Our target is a bacterial deoxynucleoside monophosphate kinase, or possibly one domain of it.

Target sequence: MKLHLFGIVGKAYVGKTTIGDHLTANFDYARVAFADPLKKMLITAGMCTHEECYGAKTERSRWLMQKVGTEIFRKQVDPLYWVNRCEDEICRIMGEEKKHVVVDDVRFPEEAKRIRDLGGVLIKVERIGYTDETAGTTHDSERFVDSIDCDYTIRAESGDVEKLIRCIEEIIGERP

Starting minibinder: NLLKEVLKLFRENPGEDDATVADKVKEEIEKHKDFDEETKEDVLALLLILLKMDGDELEELLEAFQ

Modelled complex:
Amino acid sequence: MKLHLFGIVGKAYVGKTTIGDHLTANFDYARVAFADPLKKMLITAGMCTHEECYGAKTERSRWLMQKVGTEIFRKQVDPLYWVNRCEDEICRIMGEEKKHVVVDDVRFPEEAKRIRDLGGVLIKVERIGYTDETAGTTHDSERFVDSIDCDYTIRAESGDVEKLIRCIEEIIGERP
Amino acid sequence: NLLKEVLKLFRENPGEDDATVADKVKEEIEKHKDFDEETKEDVLALLLILLKMDGDELEELLEAFQ
Repeated sequence: MKLHLFGIVGKAYVGKTTIGDHLTANFDYARVAFADPLKKMLITAGMCTHEECYGAKTERSRWLMQKVGTEIFRKQVDPLYWVNRCEDEICRIMGEEKKHVVVDDVRFPEEAKRIRDLGGVLIKVERIGYTDETAGTTHDSERFVDSIDCDYTIRAESGDVEKLIRCIEEIIGERP
Repeated sequence: NLLKEVLKLFRENPGEDDATVADKVKEEIEKHKDFDEETKEDVLALLLILLKMDGDELEELLEAFQ
């Protein structure tokens, strides 16, 4: 059996968590995020709490993630810093734990490229009817989502958990 | 909190060269045996960058930790 690497591409609240939860609970996937090394570093240094990183984010915690993650590391150290750290974890999990991996926060072209270079597959998730409420948004983390070419697209109405699950299971079945 | 420990080292050692302060920061990080090695490397990298930051930019960042 070949281990799968999936990257989930989509804007906030389109159902990425639902897909990730299903894969981890029912197909023994490990869930990984490009943002995990940054969050872990901030928590370890005492700059943010676990809740501020993984739960209810505040204006302060969002500012710190942008300042440290982008303005310091990506711009001053290496534009691929977090991409490289995430790749190391993906490779460790697939090589040592022998698990499929789902990366649930693909937002940038360089992240998408790394998933493909590792032999992974990109899956775009879109919510039907979302466009009217997002007209004119300027959120940096979501600016590139529409421009990322994906191998599959899942479209579902808000709350249609069964369609999300059916679609991801069909994709798994197409990839022996 | 590790950041506060490092800032205390900075304040207690005014005028020391960067290499000496970096060694002390590394020693402080190594006291935390429960951190994984990759995260220790990330934290060290951050703290060394902070040591070289312009004072106004560093002060802004430190106020966000309050």

Every structure and outcome here is a computer prediction, with no experiment to confirm it.

## Round 1: N1T/E57K

Let's talk about N1T/E57K, which is predicted to hurt binding. The binder's N1 hydrogen-bonds to the backbone of target G46, whereas threonine only grazes target A45. In helix 4, E57 loses its salt bridge to target K67 when its charge is reversed. Either loss could matter, and we keep the starting sequence as the parent.

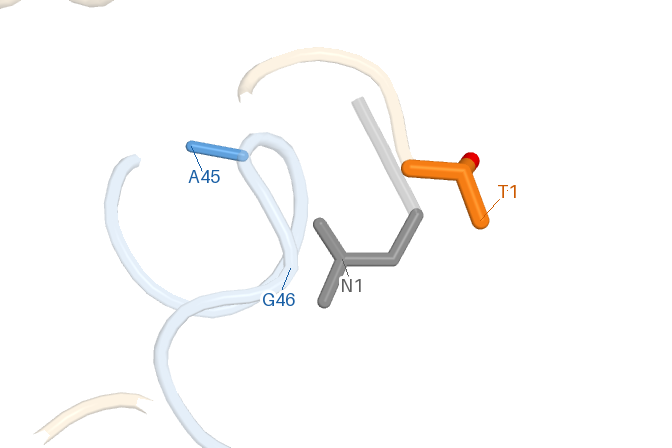
N1T near target A45 and G46, with the old side chain gray, the new one orange and target residues blue. These views use one predicted model apiece and draw its polar contacts as dashes; only those that persist from model to model count as bonds in the text.

## Round 2: F65V

With F65V, the binder is predicted to grip the target far better. The phenylalanine in helix 4 touches target M47 and L64. Valine keeps only M47, which the binder's L3 now reaches too. Perhaps a smaller hydrophobic group lets the binder settle more comfortably, though the contacts hardly explain so large a gain. This becomes the parent sequence.

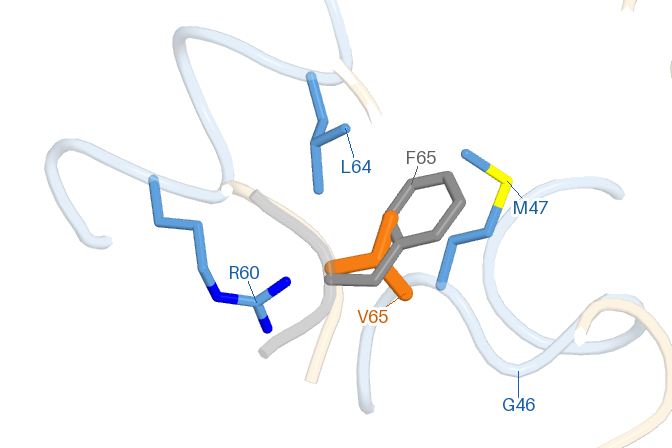
F65V with target G46, M47, R60 and L64.

## Round 3: E38Q/L46I/E60Y

The E38Q/L46I/E60Y variant, set against the parent sequence, is a much weaker binder in the model. In helix 3, Q38 mostly lets go of target R85, and position 46 trades target M41 and F73 for A45 and M47. Y60 adds contact with target R60, but the whole binder shifts, and we can't single out a cause.

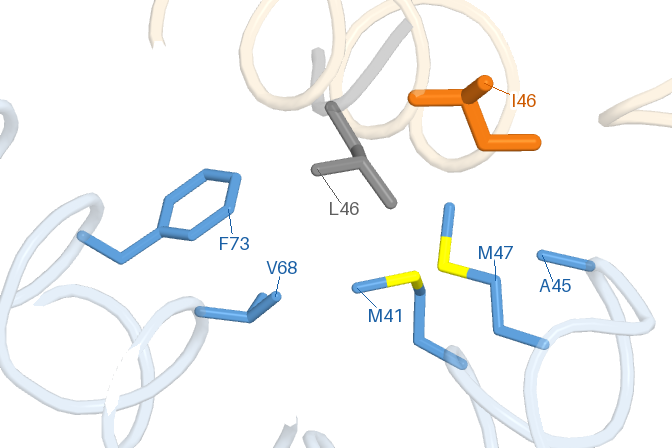
L46I among target M41, A45, M47, V68 and F73.

## Round 4: L3N/E57N/Q66K

The model suggests that L3N/E57N/Q66K leaves affinity far lower than before. N3 keeps the backbone hydrogen bond to target A45, but sets a polar group against the greasy M47. N57 cannot form the salt bridge to target K67, and position 66 stays unengaged. The binder's N1 and L2 also lose their contacts, so the damage may come from both ends.

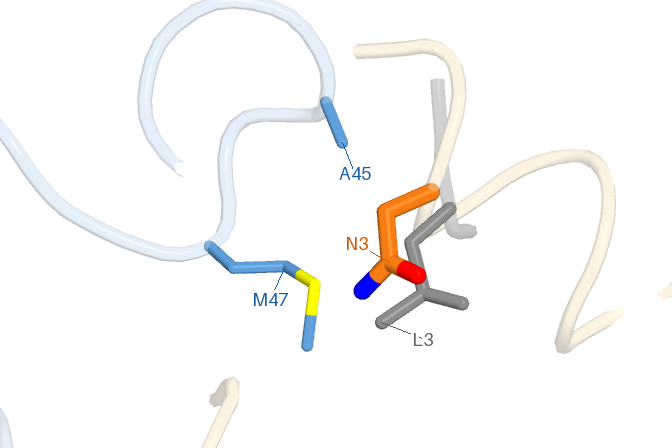
L3N beside target A45 and M47.

## Round 5: N1F/L46Y/E57W

If N1F/L46Y/E57W is applied, predicted binding goes down sharply. The model cannot place this binder reliably, so we have no new contacts to read. Plausibly, aromatic rings are poor substitutes for N1's hydrogen bond and E57's salt bridge, while tyrosine brings a hydroxyl to the oily patch at target M41 and F73.

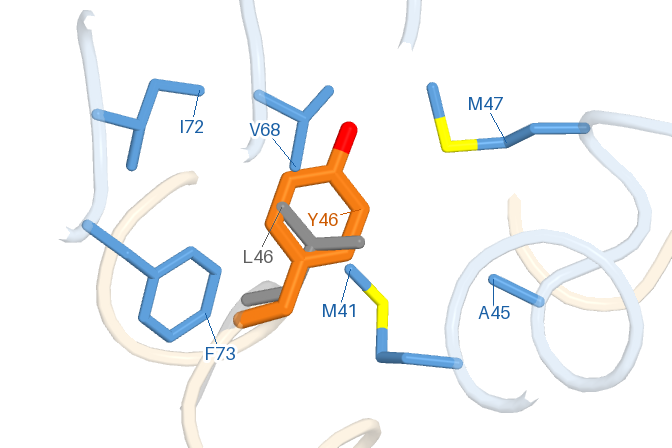
L46Y with target M41, M47, V68, I72 and F73.

## Round 6: A64E/Q66I

For predicted binding, A64E/Q66I is neutral. Like alanine, E64 touches target W63 and L64 and keeps a backbone hydrogen bond to R60. The previously idle position 66 now reaches target R60, while the binder's E60 and L61 lose contacts. These changes may cancel, and the parent sequence stays.

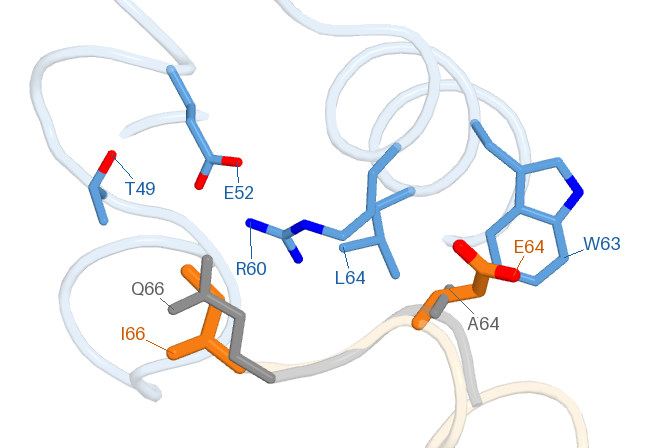
A64E/Q66I near target R60, W63 and L64.

## Round 7: T39Q

Let's talk about T39Q, which the model says hurts binding. This helix 3 threonine nestles against target K40 and T44. Glutamine swaps that packing for a hydrogen bond to T44, and the binder's V43 loses target M41. A compact side chain seems more valuable here than a new hydrogen bond.

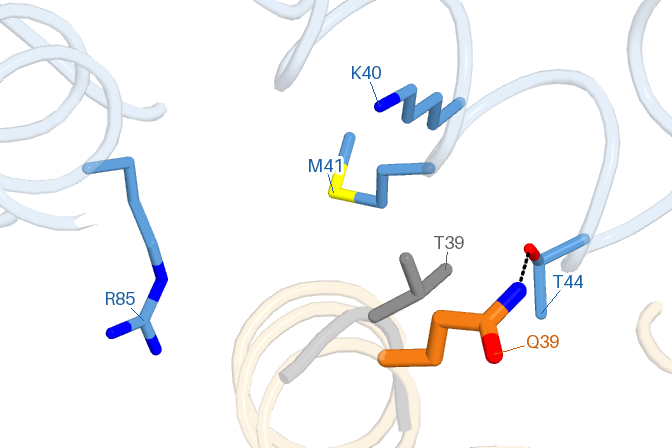
T39Q with target K40, M41, T44 and R85.

## Round 8: D42F/L61E

With D42F/L61E, the modelled grip is far worse. In the parent sequence, D42 of helix 3 lies against target M41, hydrogen-bonds to Y81 and forms a salt bridge with R85. Phenylalanine can make neither polar bond, and L61E puts a charge where leucine meets target M47. These are likely explanations only, since no trustworthy arrangement emerges.

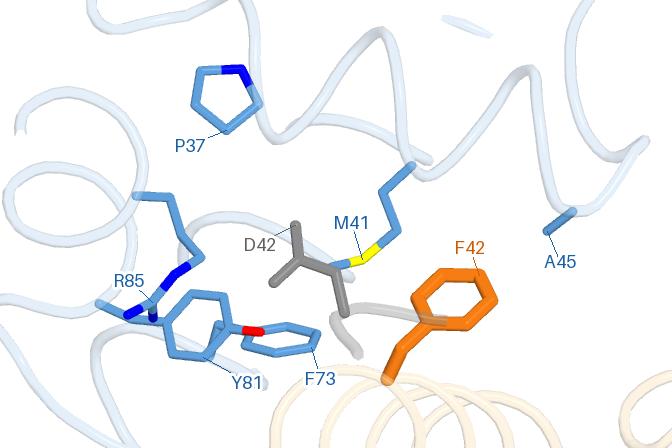
D42F near target M41, Y81 and R85.

## Round 9: L3Y/D42Y

The L3Y/D42Y variant is also predicted to bind much more weakly than the parent sequence, again with no dependable placement. Tyrosine at 42 offers a hydroxyl, but has neither aspartate's size nor its charge for target R85. Y3 adds a polar tip near target M47, so the blame may be shared.

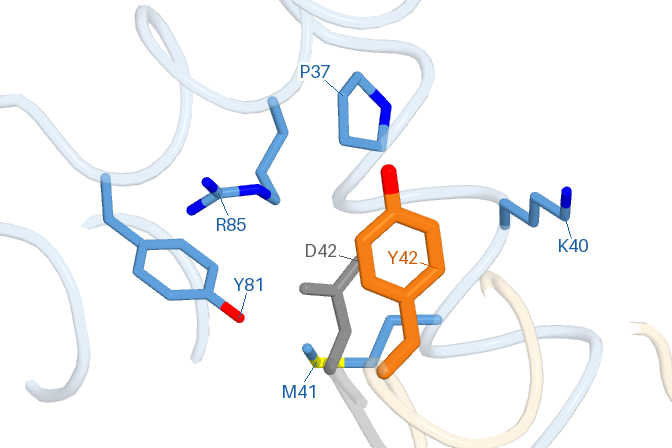
D42Y with target P37, K40, M41, Y81 and R85.

## Round 10: V43L/L46F/A64M

The model suggests that V43L/L46F/A64M leaves affinity higher than before. Where L46 meets target M41 and F73, phenylalanine also reaches M47, V68 and I72. L43 keeps target M41 and trades T44 for A45, while M64 adds packing against target R60. Fuller hydrophobic coverage probably outweighs the hydrogen bonds lost at the binder's N-terminus. All three mutations enter the parent sequence, sharing the credit.

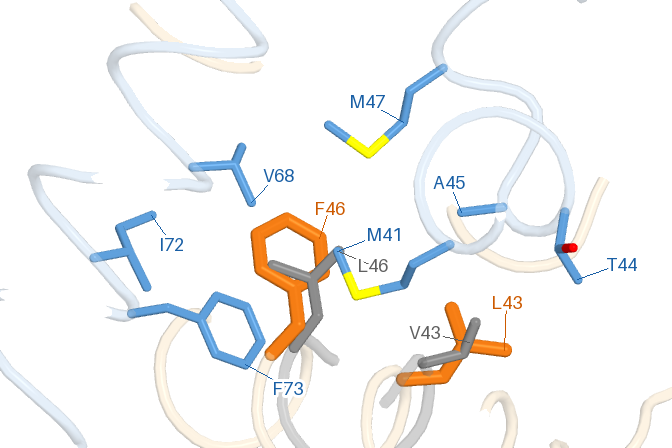
V43L/L46F among target M41, A45, M47, V68, I72 and F73.

## Round 11: D36N/E41I/A45V

If D36N/E41I/A45V is applied, computed binding stays flat. The loop residue D36 gives up its salt bridge to target K40, and position 41 loses a faint contact with target Y81. The binder's V45 keeps target F73 and adds V77. Either the packing offsets the lost salt bridge or neither matters much. We carry none of these forward.

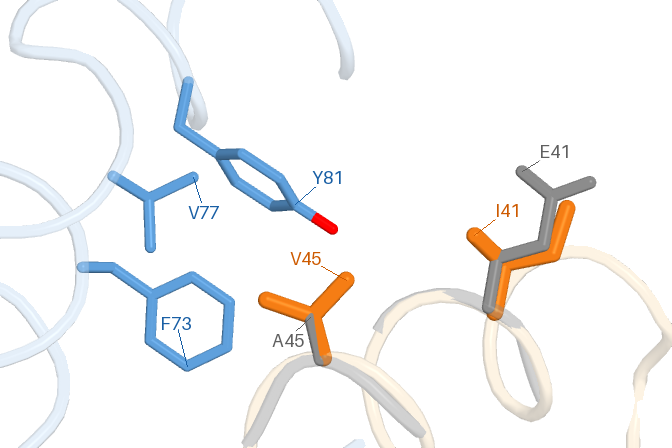
E41I/A45V near target F73, V77 and Y81.

## Round 12: E38N/F46W/M64S

For predicted binding, E38N/F46W/M64S is detrimental. N38 still touches target R85, and W46 meets the same residues as phenylalanine. Serine at 64 keeps the backbone hydrogen bond but loses packing with target R60 and L64, and the binder's M53 leaves target I72. Thinner packing may be responsible, or tryptophan may be too bulky.

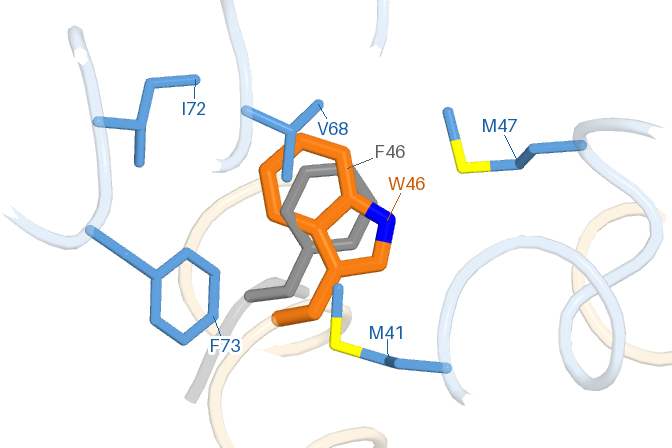
F46W among target M41, M47, V68, I72 and F73.

## Round 13: L3F/L47F

Let's talk about L3F/L47F, which is predicted to help binding. In helix 1, L3 touches just target M47, while F3 also rests on A45 and hydrogen-bonds to its backbone. The binder's N1 and L2 re-engage target G46 and A45, suggesting a better-seated N-terminus. Binder position 47 has no stable target contact before or after, but could act indirectly. Both mutations join the parent sequence.

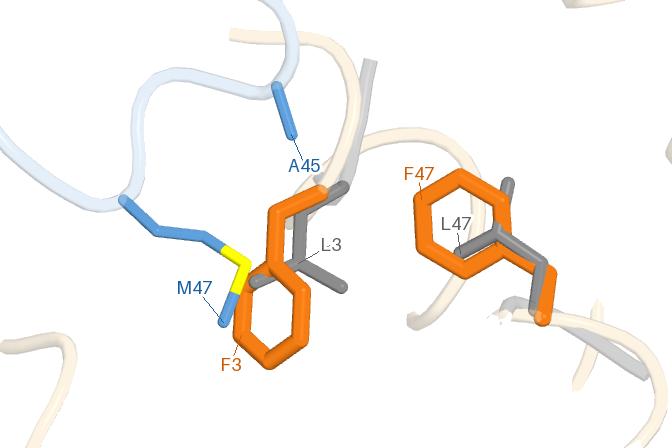
L3F/L47F with target A45 and M47.

## Round 14: L2F/F3L/E60R

With L2F/F3L/E60R, the predicted grip is about the same. F2 still touches target A45 and L3 touches M47, but the N-terminal hydrogen bonds disappear. Binder position 60 lies against target W63 with either charge, and I49 gains target Q76. The contacts don't explain why the losses cost so little. The parent sequence stands.

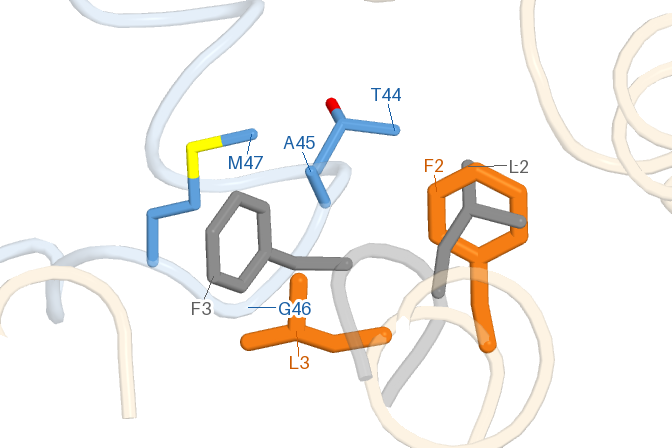
L2F/F3L near target T44, A45, G46 and M47.

## Round 15: D42E

The D42E variant, set against the parent sequence, is a weaker binder in the model. Glutamate preserves the packing and the salt bridge to target R85, but loses the hydrogen bond to Y81. The binder's F3 also loses packing with target A45. Since only one methylene is added, this site apparently needs the right reach as well as the right charge.

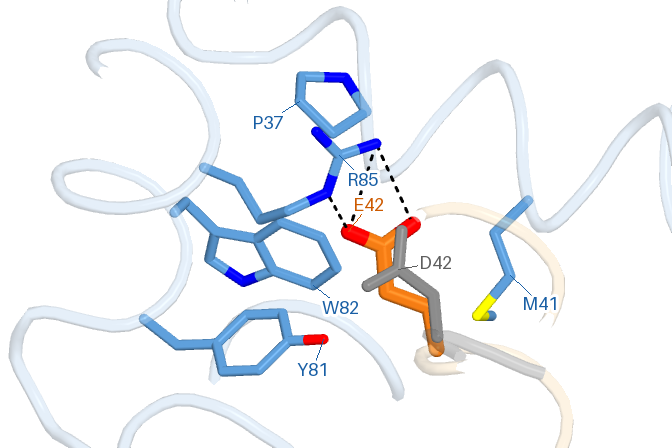
D42E with target M41, Y81, W82 and R85.

## Round 16: E38D/I49V

The model suggests that E38D/I49V leaves affinity where it was. D38 adds a salt bridge to its contact with target R85. Further along helix 3, V49 keeps target I72 and exchanges V77 for Q76. Both positions seem to tolerate shortening, at least together, and we keep the parent sequence.

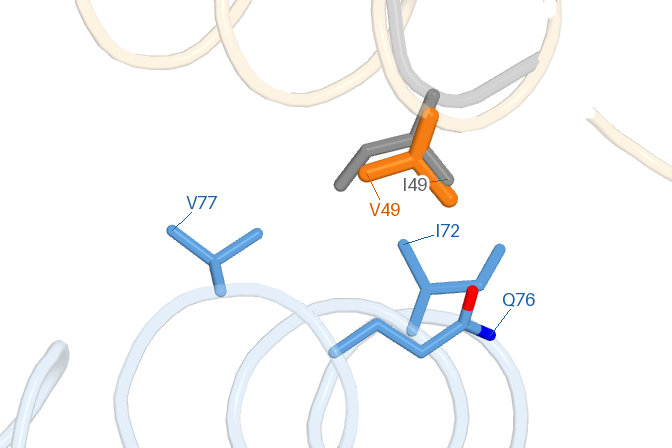
I49V near target I72, Q76 and V77.

## Round 17: E57Q/E60D/L61A

If E57Q/E60D/L61A is applied, predicted binding goes down. Uncharged Q57 loses target K67, D60 no longer reaches target W63, and A61 only brushes that ring. Helix 4 thus gives up both a salt bridge and packing, probably explaining the decline.

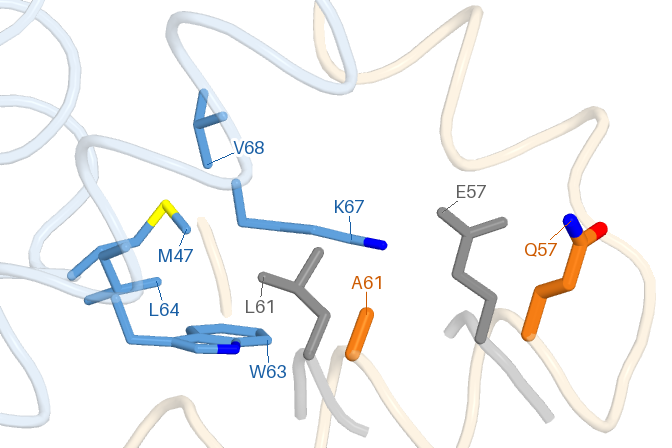
E57Q/L61A near target W63, L64 and K67.

## What this target wants

The best design is the round 13 sequence, L3F/V43L/L46F/L47F/A64M/F65V, predicted with a confident interface to bind far better than the start.

Final sequence: NLFKEVLKLFRENPGEDDATVADKVKEEIEKHKDFDEETKEDLLAFFLILLKMDGDELEELLEMVQ

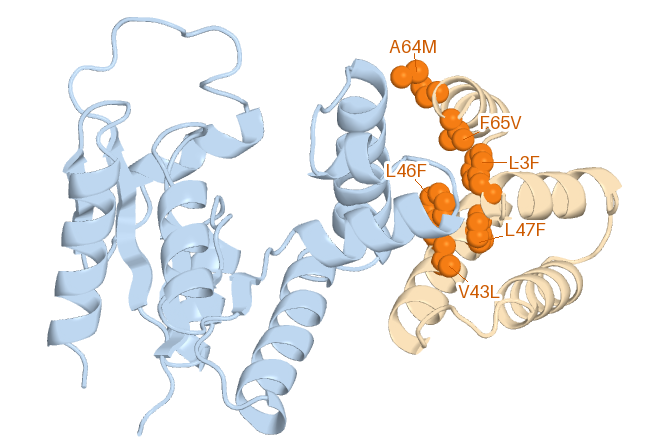
The final complex, with the target pale blue, the binder pale orange and the mutated side chains as orange spheres.

The predictions favor hydrophobic coverage of target M41, M47, V68, I72 and F73, centered on the binder's F46 and flanked by L43 and I49. Variants with isoleucine, tyrosine or tryptophan at 46 fare worse, though each carries other mutations. At the N-terminus, the favored arrangement has F3 against target A45 and M47, with N1 bonded to the G46 backbone.

In helix 3, single mutations support a short acid, D42, for target Y81 and R85, and a compact T39 beside target T44. In helix 4, the model prefers valine to phenylalanine at 65, and the best design has L61 and M64 against target W63. E57 pairs with target K67, and every variant replacing it fares worse, always alongside other changes.

Binder positions 36, 38, 60 and 66 look more forgiving. The predictions argue against lengthening 39 or 42, removing the charge at 42 or 57, and bringing polar side chains to the hydrophobic patch around target M47.